# Side-chain substitutions in a nanobody modelled against an MmcQ/YjbR family protein

Target, a MmcQ/YjbR family DNA-binding protein from Microbacterium (possibly a single domain): MAAIEDVRALGTELERSYPVRVRGRLKFRVGQLVYVAFSLDESVMGFAFPKEEREALVGGDPRKFQMPSTSDLRFNWVHAELAALEPAEARELVVDAWRMVVPNKLARAYDLAHPGGPG

Starting nanobody (VHH): EVQLVESGGGLVQPGGSLRLSCTASGMIVIIFRQGWYRQAPGNQRELAATITINGTITYADSVKGRFTISRDKNTVYLQMNSLKPEDTAVYYCHLRVYTLRGPFAHYWGQGTQVTVSS

Folding the sequences together gives this model.
């Protein structure tokens, strides 16, 4: 259902966000912070998400969401299968992840400009 | 299925206060965003205040400093102080959630009337 093309533009369009490739994997960054990263085959999206909430997310829909690797458990990070998401759903997750890595005033400016959420 | 119960609207004089509340029930896994939107007669629905899962709060410029959004579990509140006639509108509770049986969904309350009139 969703694919990387459904979220690729957000990696450039969100304020202070820029895409990079590291060993072939596309990532979205703000400064030095990676807030979205894709697997090499682009089927899995890793994204910033409150670690206190991620077990509930994964348990609620384990087809869509998976725990990160053991080495990443200490970070605010979770995985999603892109094909199990709706495109709008994937875009909202990217914007949520971006909110975690920018100053609050940028997140507020985004919300005022997009009262219905990302398009 | 998620149900929303809104309360706290009514008629108040300018300068007065009201507190809106909205309690969600149902098979909710995660609440990503909660908030209040308002619609005055003849206008489009507009954002008044939101709070996201990571704690980011956004206010419309027209209400900043007078309205305070807060939450407690599945309940979101809007404290409205120093009310003006321009705040007269139907106020709608909004949730963006994941539920156990589906993708994320957006739920809207039925709306509660706030009237500020002398």

The site is largely helical. On the target, it includes a nonpolar patch formed by Phe49, Leu57 and Leu93, the acids Glu53, Glu89, Glu92, Asp96 and Asp111, and the basic residues Arg99 and Arg108. Both chains are numbered sequentially, without an antibody numbering scheme.

All structures and effects on binding described here come from computation, not experiment. Each candidate is made from, and compared with, the best design so far, called the reference.

## CDR1 and CDR2 around target Phe49

The first candidate carries Ile30Tyr in CDR1, and its predicted binding is reduced. Ile30 rests against target Glu53 and Leu57, whereas the tyrosine variant cannot be placed reliably. The ring may be too large to fit against this helix. The starting design remains the reference.

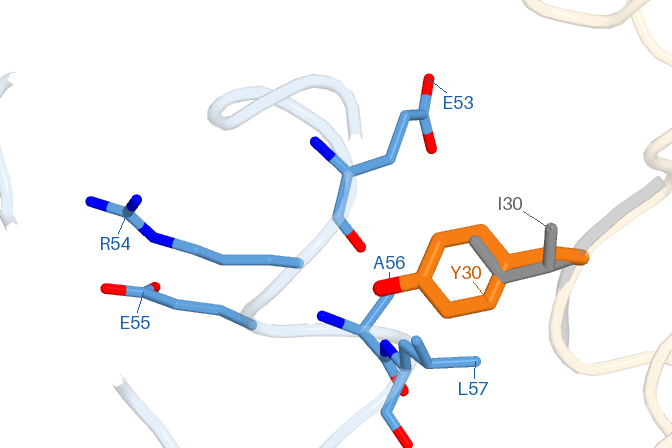
Ile30Tyr overlaid on the earlier pose near target Glu53, Ala56 and Leu57, with the old side chain gray, the new one orange and target residues blue. Each close-up shows one of several predicted models, with close polar atoms joined by dashes; the description keeps to bonds found in a majority of the models.

With Asn54Met in CDR2, predicted binding is essentially unchanged. Methionine keeps the asparagine's contact with target Met100 and also reaches Pro50, while binder Pro103 meets target Glu86. The added nonpolar contact brings no evident gain, and Asn54 stays.

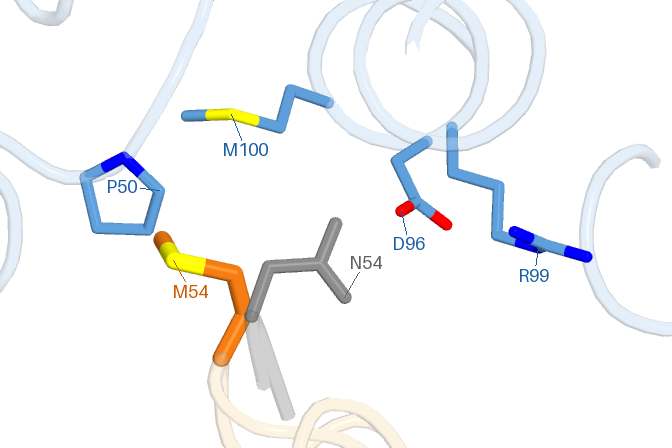
Asn54Met with target Pro50, Arg99 and Met100.

Phe32Trp in CDR1 leaves the modelled interaction about as strong as before. Phenylalanine lies on target Phe49 and Leu93, and the larger indole extends to Leu57 and Asp96 as well. The patch accommodates this bulk without apparently rewarding it, so the substitution is dropped.

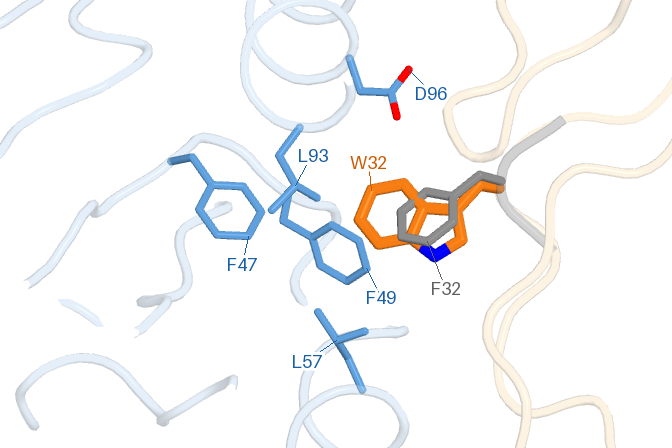
Phe32Trp with target Phe49, Leu57, Leu93 and Asp96.

The Ile53Glu candidate, altered in CDR2, is less likely to bind, by the model. Binder Ile53 sits against target Phe49 and Glu53; with glutamate, no dependable pose emerges. A carboxylate here would probably lose nonpolar contact with the ring and face a like charge. Isoleucine is retained.

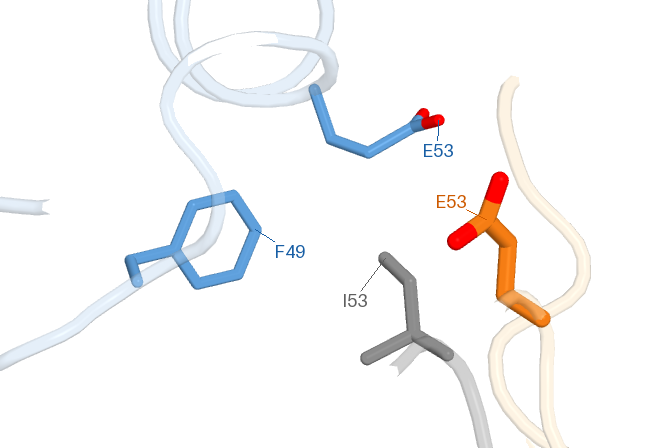
Ile53Glu with target Phe49 and Glu53.

Val29Leu and Arg33Lys, made together in CDR1, have no appreciable predicted effect. Val29 touches target Ala56 and Gly60, while leucine keeps only Gly60. Lysine, like the arginine it replaces, holds a positive charge near target Arg99. Both exchanges preserve the local chemistry, and neither is carried forward.

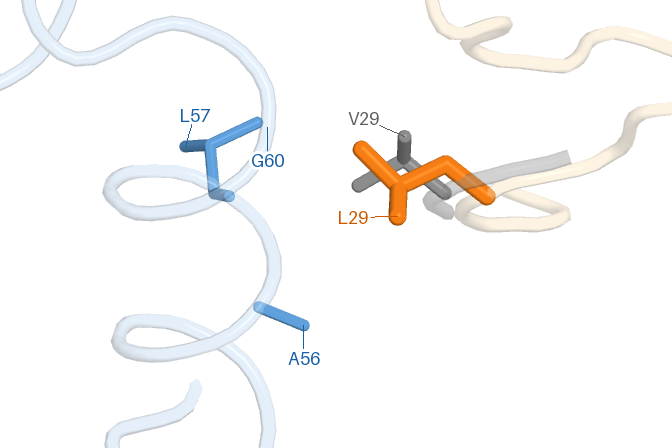
Val29Leu with target Ala56, Leu57 and Gly60.

## The CDR3 tip and neighbouring CDR1

Gly102Ser in CDR3 is expected to hurt binding. Gly102 only grazes target Asp61 and Lys64, yet the serine variant has no well-defined placement. Those faint contacts do not explain the loss; the loop may need a backbone conformation that glycine adopts more easily. Gly102 stays.

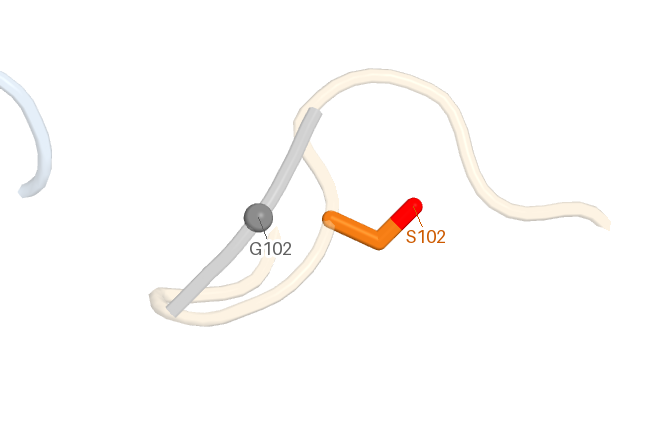
Gly102Ser overlaid on the earlier pose, with no target residue near enough to be drawn.

Combining Ile30Val in CDR1 with Arg101Gly in CDR3 makes the modelled interaction stronger. Position 30 keeps target Leu57 and exchanges Glu53 for Ala56. Arg101 has no persistent partner, whereas Gly101 forms a main-chain hydrogen bond with the backbone of target Gly60. Binder Phe32 also reaches target Leu57. Smaller residues may let both loops settle closer, although their separate contributions are unknown. This candidate becomes the reference.

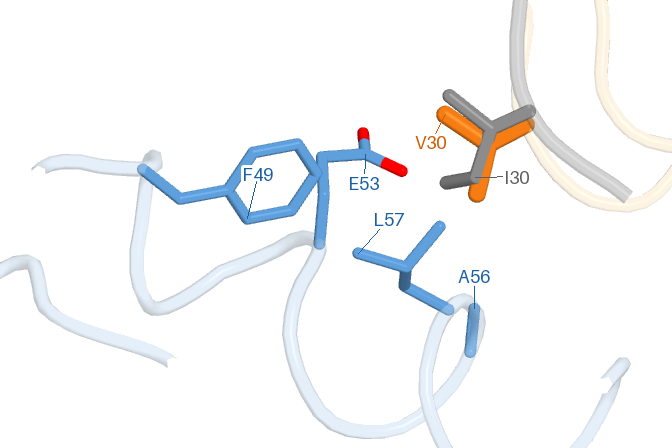
Ile30Val with target Phe49, Glu53, Ala56 and Leu57.

For Val30Leu, the predicted effect is negative. Leucine adds target Phe49 and Glu53 to valine's contacts with Ala56 and Leu57, but binder Ile53 loses its hold on Phe49. The longer side chain seems to crowd out its neighbour, which would also fit the tyrosine result. Valine is kept.

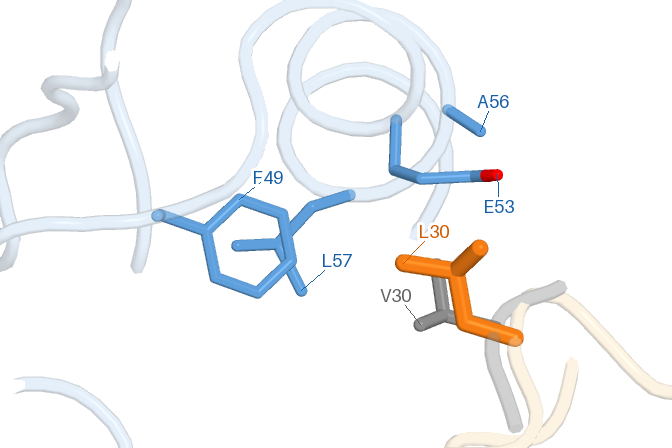
Val30Leu with target Phe49, Glu53, Ala56 and Leu57.

## Around target Arg99 and the flanking loops

Arg33Glu in CDR1 greatly improves predicted binding. Arg33 lies near the like charge of target Arg99, while Glu33 has no lasting target contact. Binder Asn54 gains a hydrogen bond to the Arg99 backbone. Some contacts are lost, including binder Phe32 with target Leu57 and the hydrogen bond from binder Tyr37 to the target Pro115 backbone. Relief of repulsion is the likeliest explanation, since no salt bridge appears and the earlier lysine candidate keeps the charge without improving. Glu33 enters the reference.

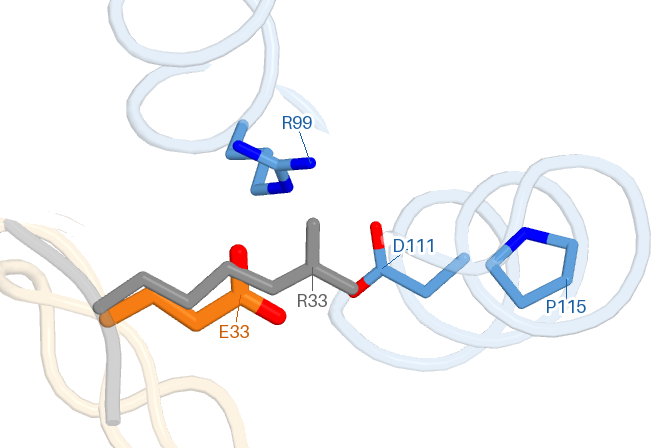
Arg33Glu with target Arg99, Asp111 and Pro115.

A candidate with both Ile53Thr in CDR2 and His106Trp in CDR3 is far less likely to bind, by the model. In the reference, Ile53 contacts target Phe49 and Glu53, and His106 hydrogen-bonds to target Glu92. The variant yields no trustworthy pose. Threonine offers less nonpolar surface and tryptophan may be too bulky to preserve the bond, but either or both could be responsible. Both are discarded.

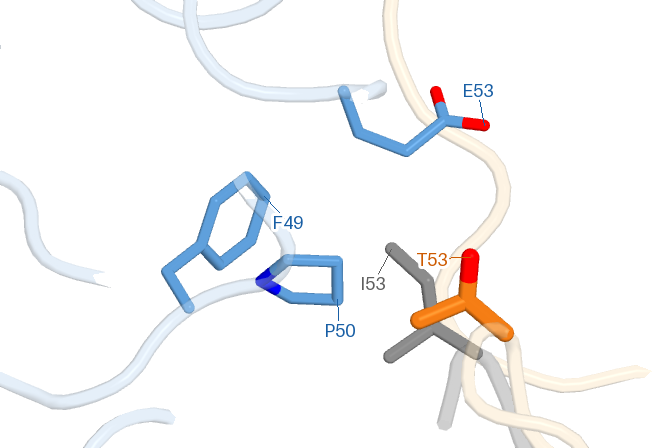
Ile53Thr overlaid on the earlier pose near target Phe49, Pro50 and Glu53.

Predicted binding is about the same after Ile57Val in CDR2. Either residue hydrogen-bonds to target Arg108 through its backbone, so shortening the side chain presumably matters little. The reference keeps isoleucine.

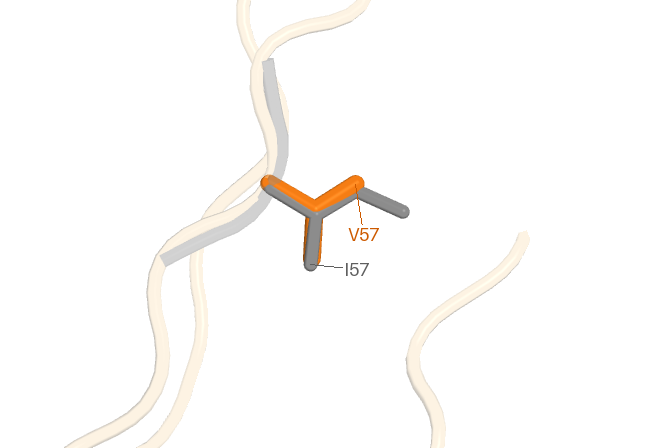
Ile57Val, with no target residue within drawing distance.

The modelled interaction weakens with Pro103Tyr in CDR3. Proline brushes target Lys64 and Glu89, and tyrosine only Glu89. Binder Gly102 gains a backbone hydrogen bond to target Lys64 and binder Phe104 meets target Phe65, while binder Thr56 loses its hydrogen bond to target Asn104. Proline may serve mainly to shape the loop, and it is retained.

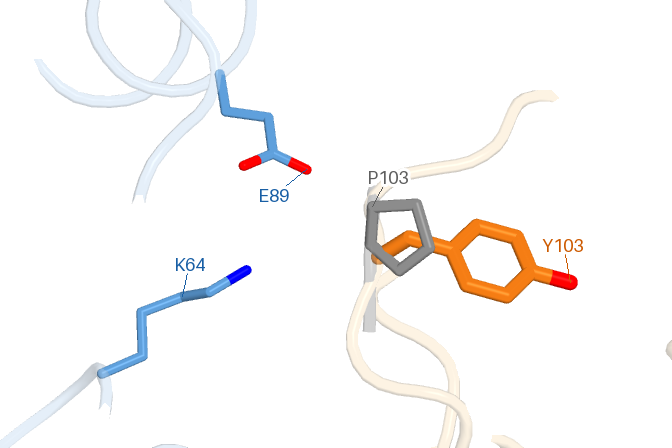
Pro103Tyr with target Lys64 and Glu89.

Thr56Asp in CDR2 has a strongly negative predicted effect. Threonine hydrogen-bonds to target Asn104, which aspartate scarcely reaches. The changes spread: binder Thr52 leaves target Arg99, binder Phe32 shifts from target Leu93 to Asp96, and binder Glu33 approaches the like charge of target Asp111. The added acid may push the nanobody into a poorer orientation, costing more than the local bond. It is not adopted.

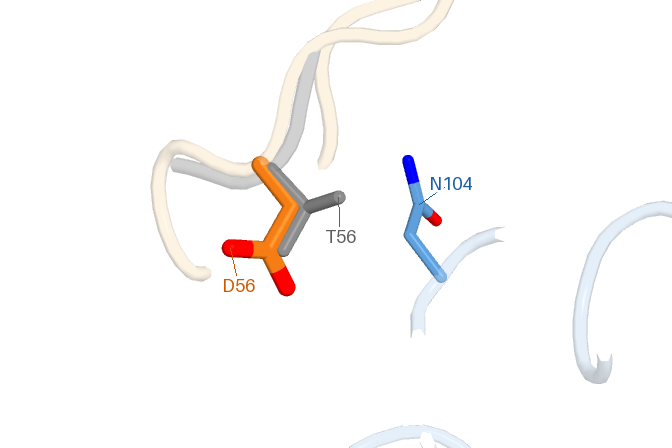
Thr56Asp near target Asn104, with the earlier binder overlaid on the new pose.

With Phe32Glu in CDR1, predicted binding is sharply reduced. Phe32 covers target Phe49 and Leu93, and the glutamate variant finds no reliable pose. Burying a carboxylate on this nonpolar patch, close to target Asp96, is probably costly. The reference is unchanged.

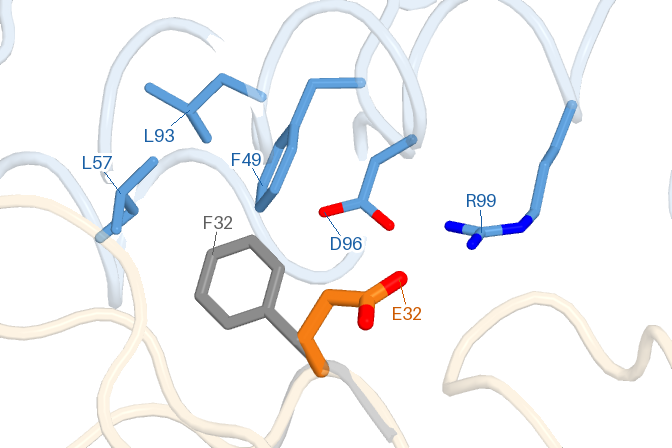
Phe32Glu overlaid on the earlier pose near target Phe49, Leu57, Leu93, Asp96 and Arg99.

Thr52His in CDR2 is expected to help binding. Threonine simply rests on target Arg99, whereas histidine lies against both Arg99 and Asp111 and hydrogen-bonds to each. An imidazole can both donate and accept hydrogen bonds, which plausibly suits these opposite charges. Binder Phe32 regains target Leu57, and framework Leu47 meets target Asp111. The gain comes despite lost hydrogen bonds from binder Asn54, Thr56 and Tyr98 to target Arg99, Asn104 and Asp61, respectively. His52 joins the reference.

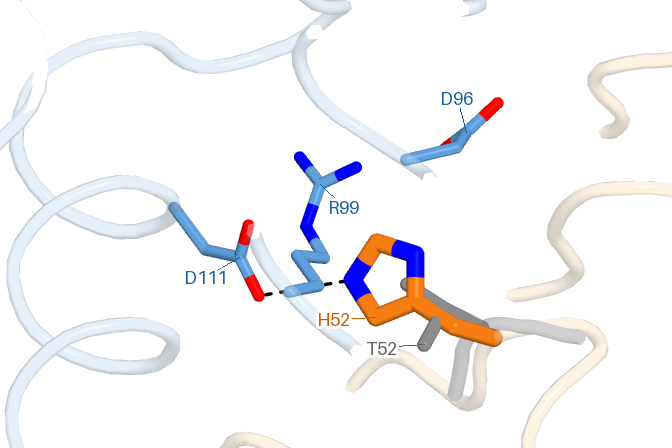
Thr52His with target Asp96, Arg99 and Asp111.

## The rim of the site and the nonpolar patch

Leu100His in CDR3 makes little difference to predicted binding. Binder Leu100 has no consistent partner in the reference, and histidine only skims target Gly60, although binder Asn54 recovers its hydrogen bond to the target Arg99 backbone. The position seems peripheral, and leucine stays.

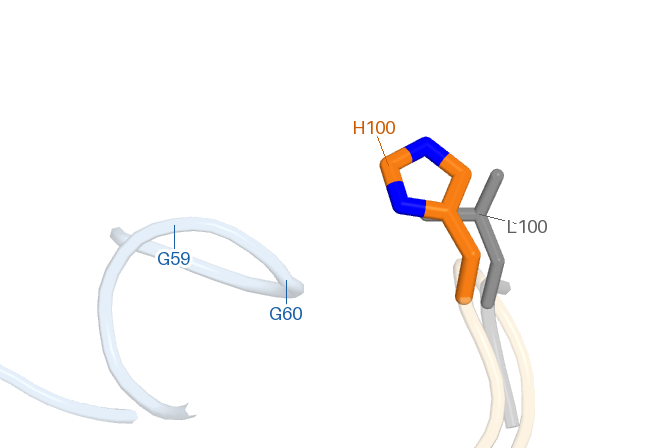
Leu100His with target Gly59 and Gly60.

Together, Thr58Gln in CDR2 and His106Asn in CDR3 weaken the modelled interaction. Thr58 contacts target Arg108, Asp111 and Leu112 and hydrogen-bonds to Asp111; glutamine keeps only Arg108. Asn106 loses histidine's contact and hydrogen bond with target Glu92. Binder His52 also switches a hydrogen bond from target Arg99 to Asp96. Each substitution gives up a bond to an acid, so the loss cannot be assigned to one, and neither is kept.

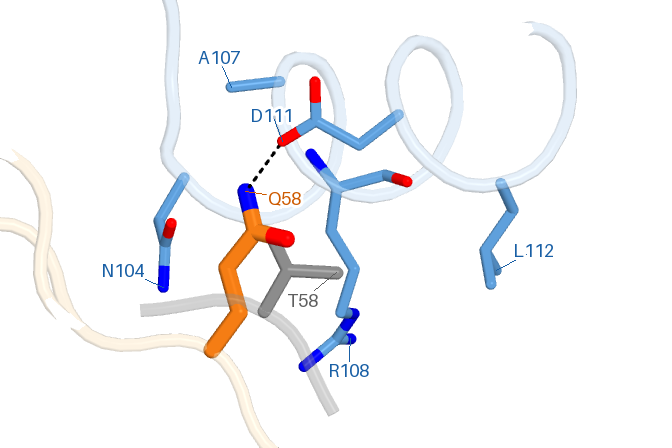
Thr58Gln with target Arg108, Asp111 and Leu112.

The Phe32Leu candidate, altered in CDR1, is more likely to bind, by the model. Phenylalanine here touches target Phe49, Leu57 and Leu93, while leucine retains only Phe49, and binder Tyr98 loses contact with target Lys64. The contacts do not explain the gain, though a compact nonpolar side chain may fit with less strain. This candidate becomes the reference.

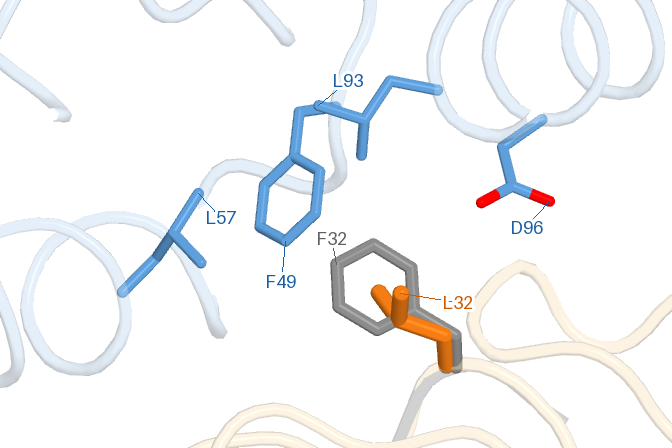
Phe32Leu with target Phe49, Leu57, Leu93 and Asp96.

Predicted binding is reduced by Leu32Gln. Glutamine lies against target Asp96 instead of Phe49, and binder Thr56 regains its hydrogen bond to target Asn104. Alongside the glutamate result, this suggests that position 32 needs nonpolar character, even when the alternative is uncharged and of similar size. Leucine is retained.

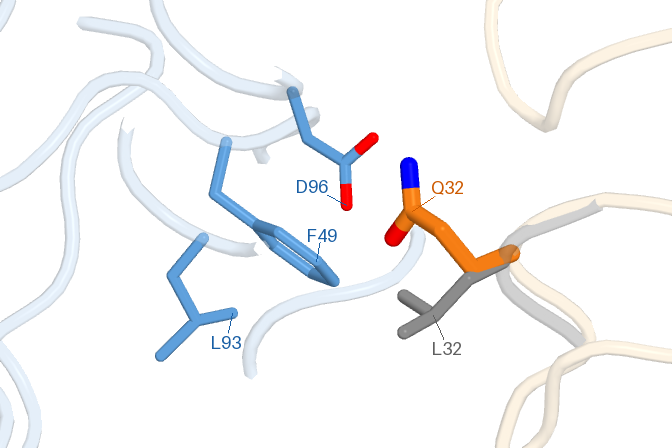
Leu32Gln with target Phe49, Leu93 and Asp96.

## The whole interface

The best design overall carries Ile30Val, Phe32Leu, Arg33Glu, Thr52His and Arg101Gly. Its interface is modelled with confidence, and its predicted binding is much stronger than that of the starting nanobody.

Final nanobody: EVQLVESGGGLVQPGGSLRLSCTASGMIVVILEQGWYRQAPGNQRELAATIHINGTITYADSVKGRFTISRDKNTVYLQMNSLKPEDTAVYYCHLRVYTLGGPFAHYWGQGTQVTVSS

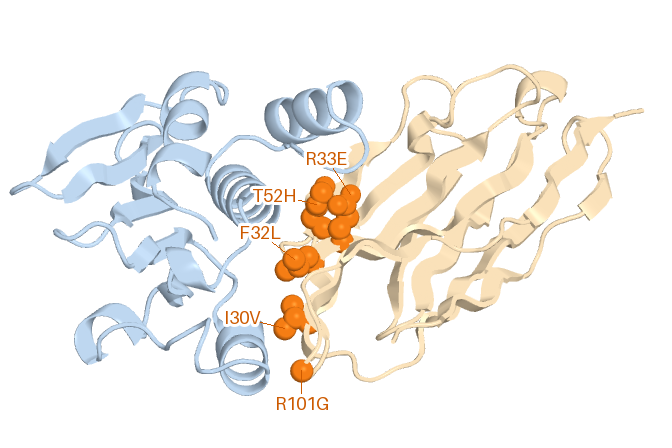
The final complex, with the target pale blue, the binder pale orange and the side chains that differ from the start as orange spheres.

Around target Phe49, Ala56 and Leu57, the predictions favor compact nonpolar side chains: binder Val30, Leu32 and Ile53, with Val29 alongside. Additional contact is not in itself a benefit, as Leu30 and Trp32 show.

Near target Arg99, they favor replacing the positive charge at binder position 33, where glutamate gives the clearest gain, and placing a histidine at 52 to bridge target Arg99 and Asp111. Binder Thr58 also hydrogen-bonds to Asp111. In CDR3, Arg96 forms salt bridges with target Glu92 and Asp96, His106 hydrogen-bonds to Glu92, Tyr98 contacts target Leu57, Phe65 and Glu89, and Phe104 rests on target Glu89 and Glu92. These contacts, from Thr58 onward, are present in the final model but are not tested singly. The CDR3 tip fares best with Gly102 and Pro103, and with Gly101, whose benefit is seen only together with Val30.

Binder positions 54, 57 and 100 tolerate the alternatives tried. The predictions argue against leucine or tyrosine at 30, polar or acidic residues at 32, a positive charge at 33, and acids at 53 or 56.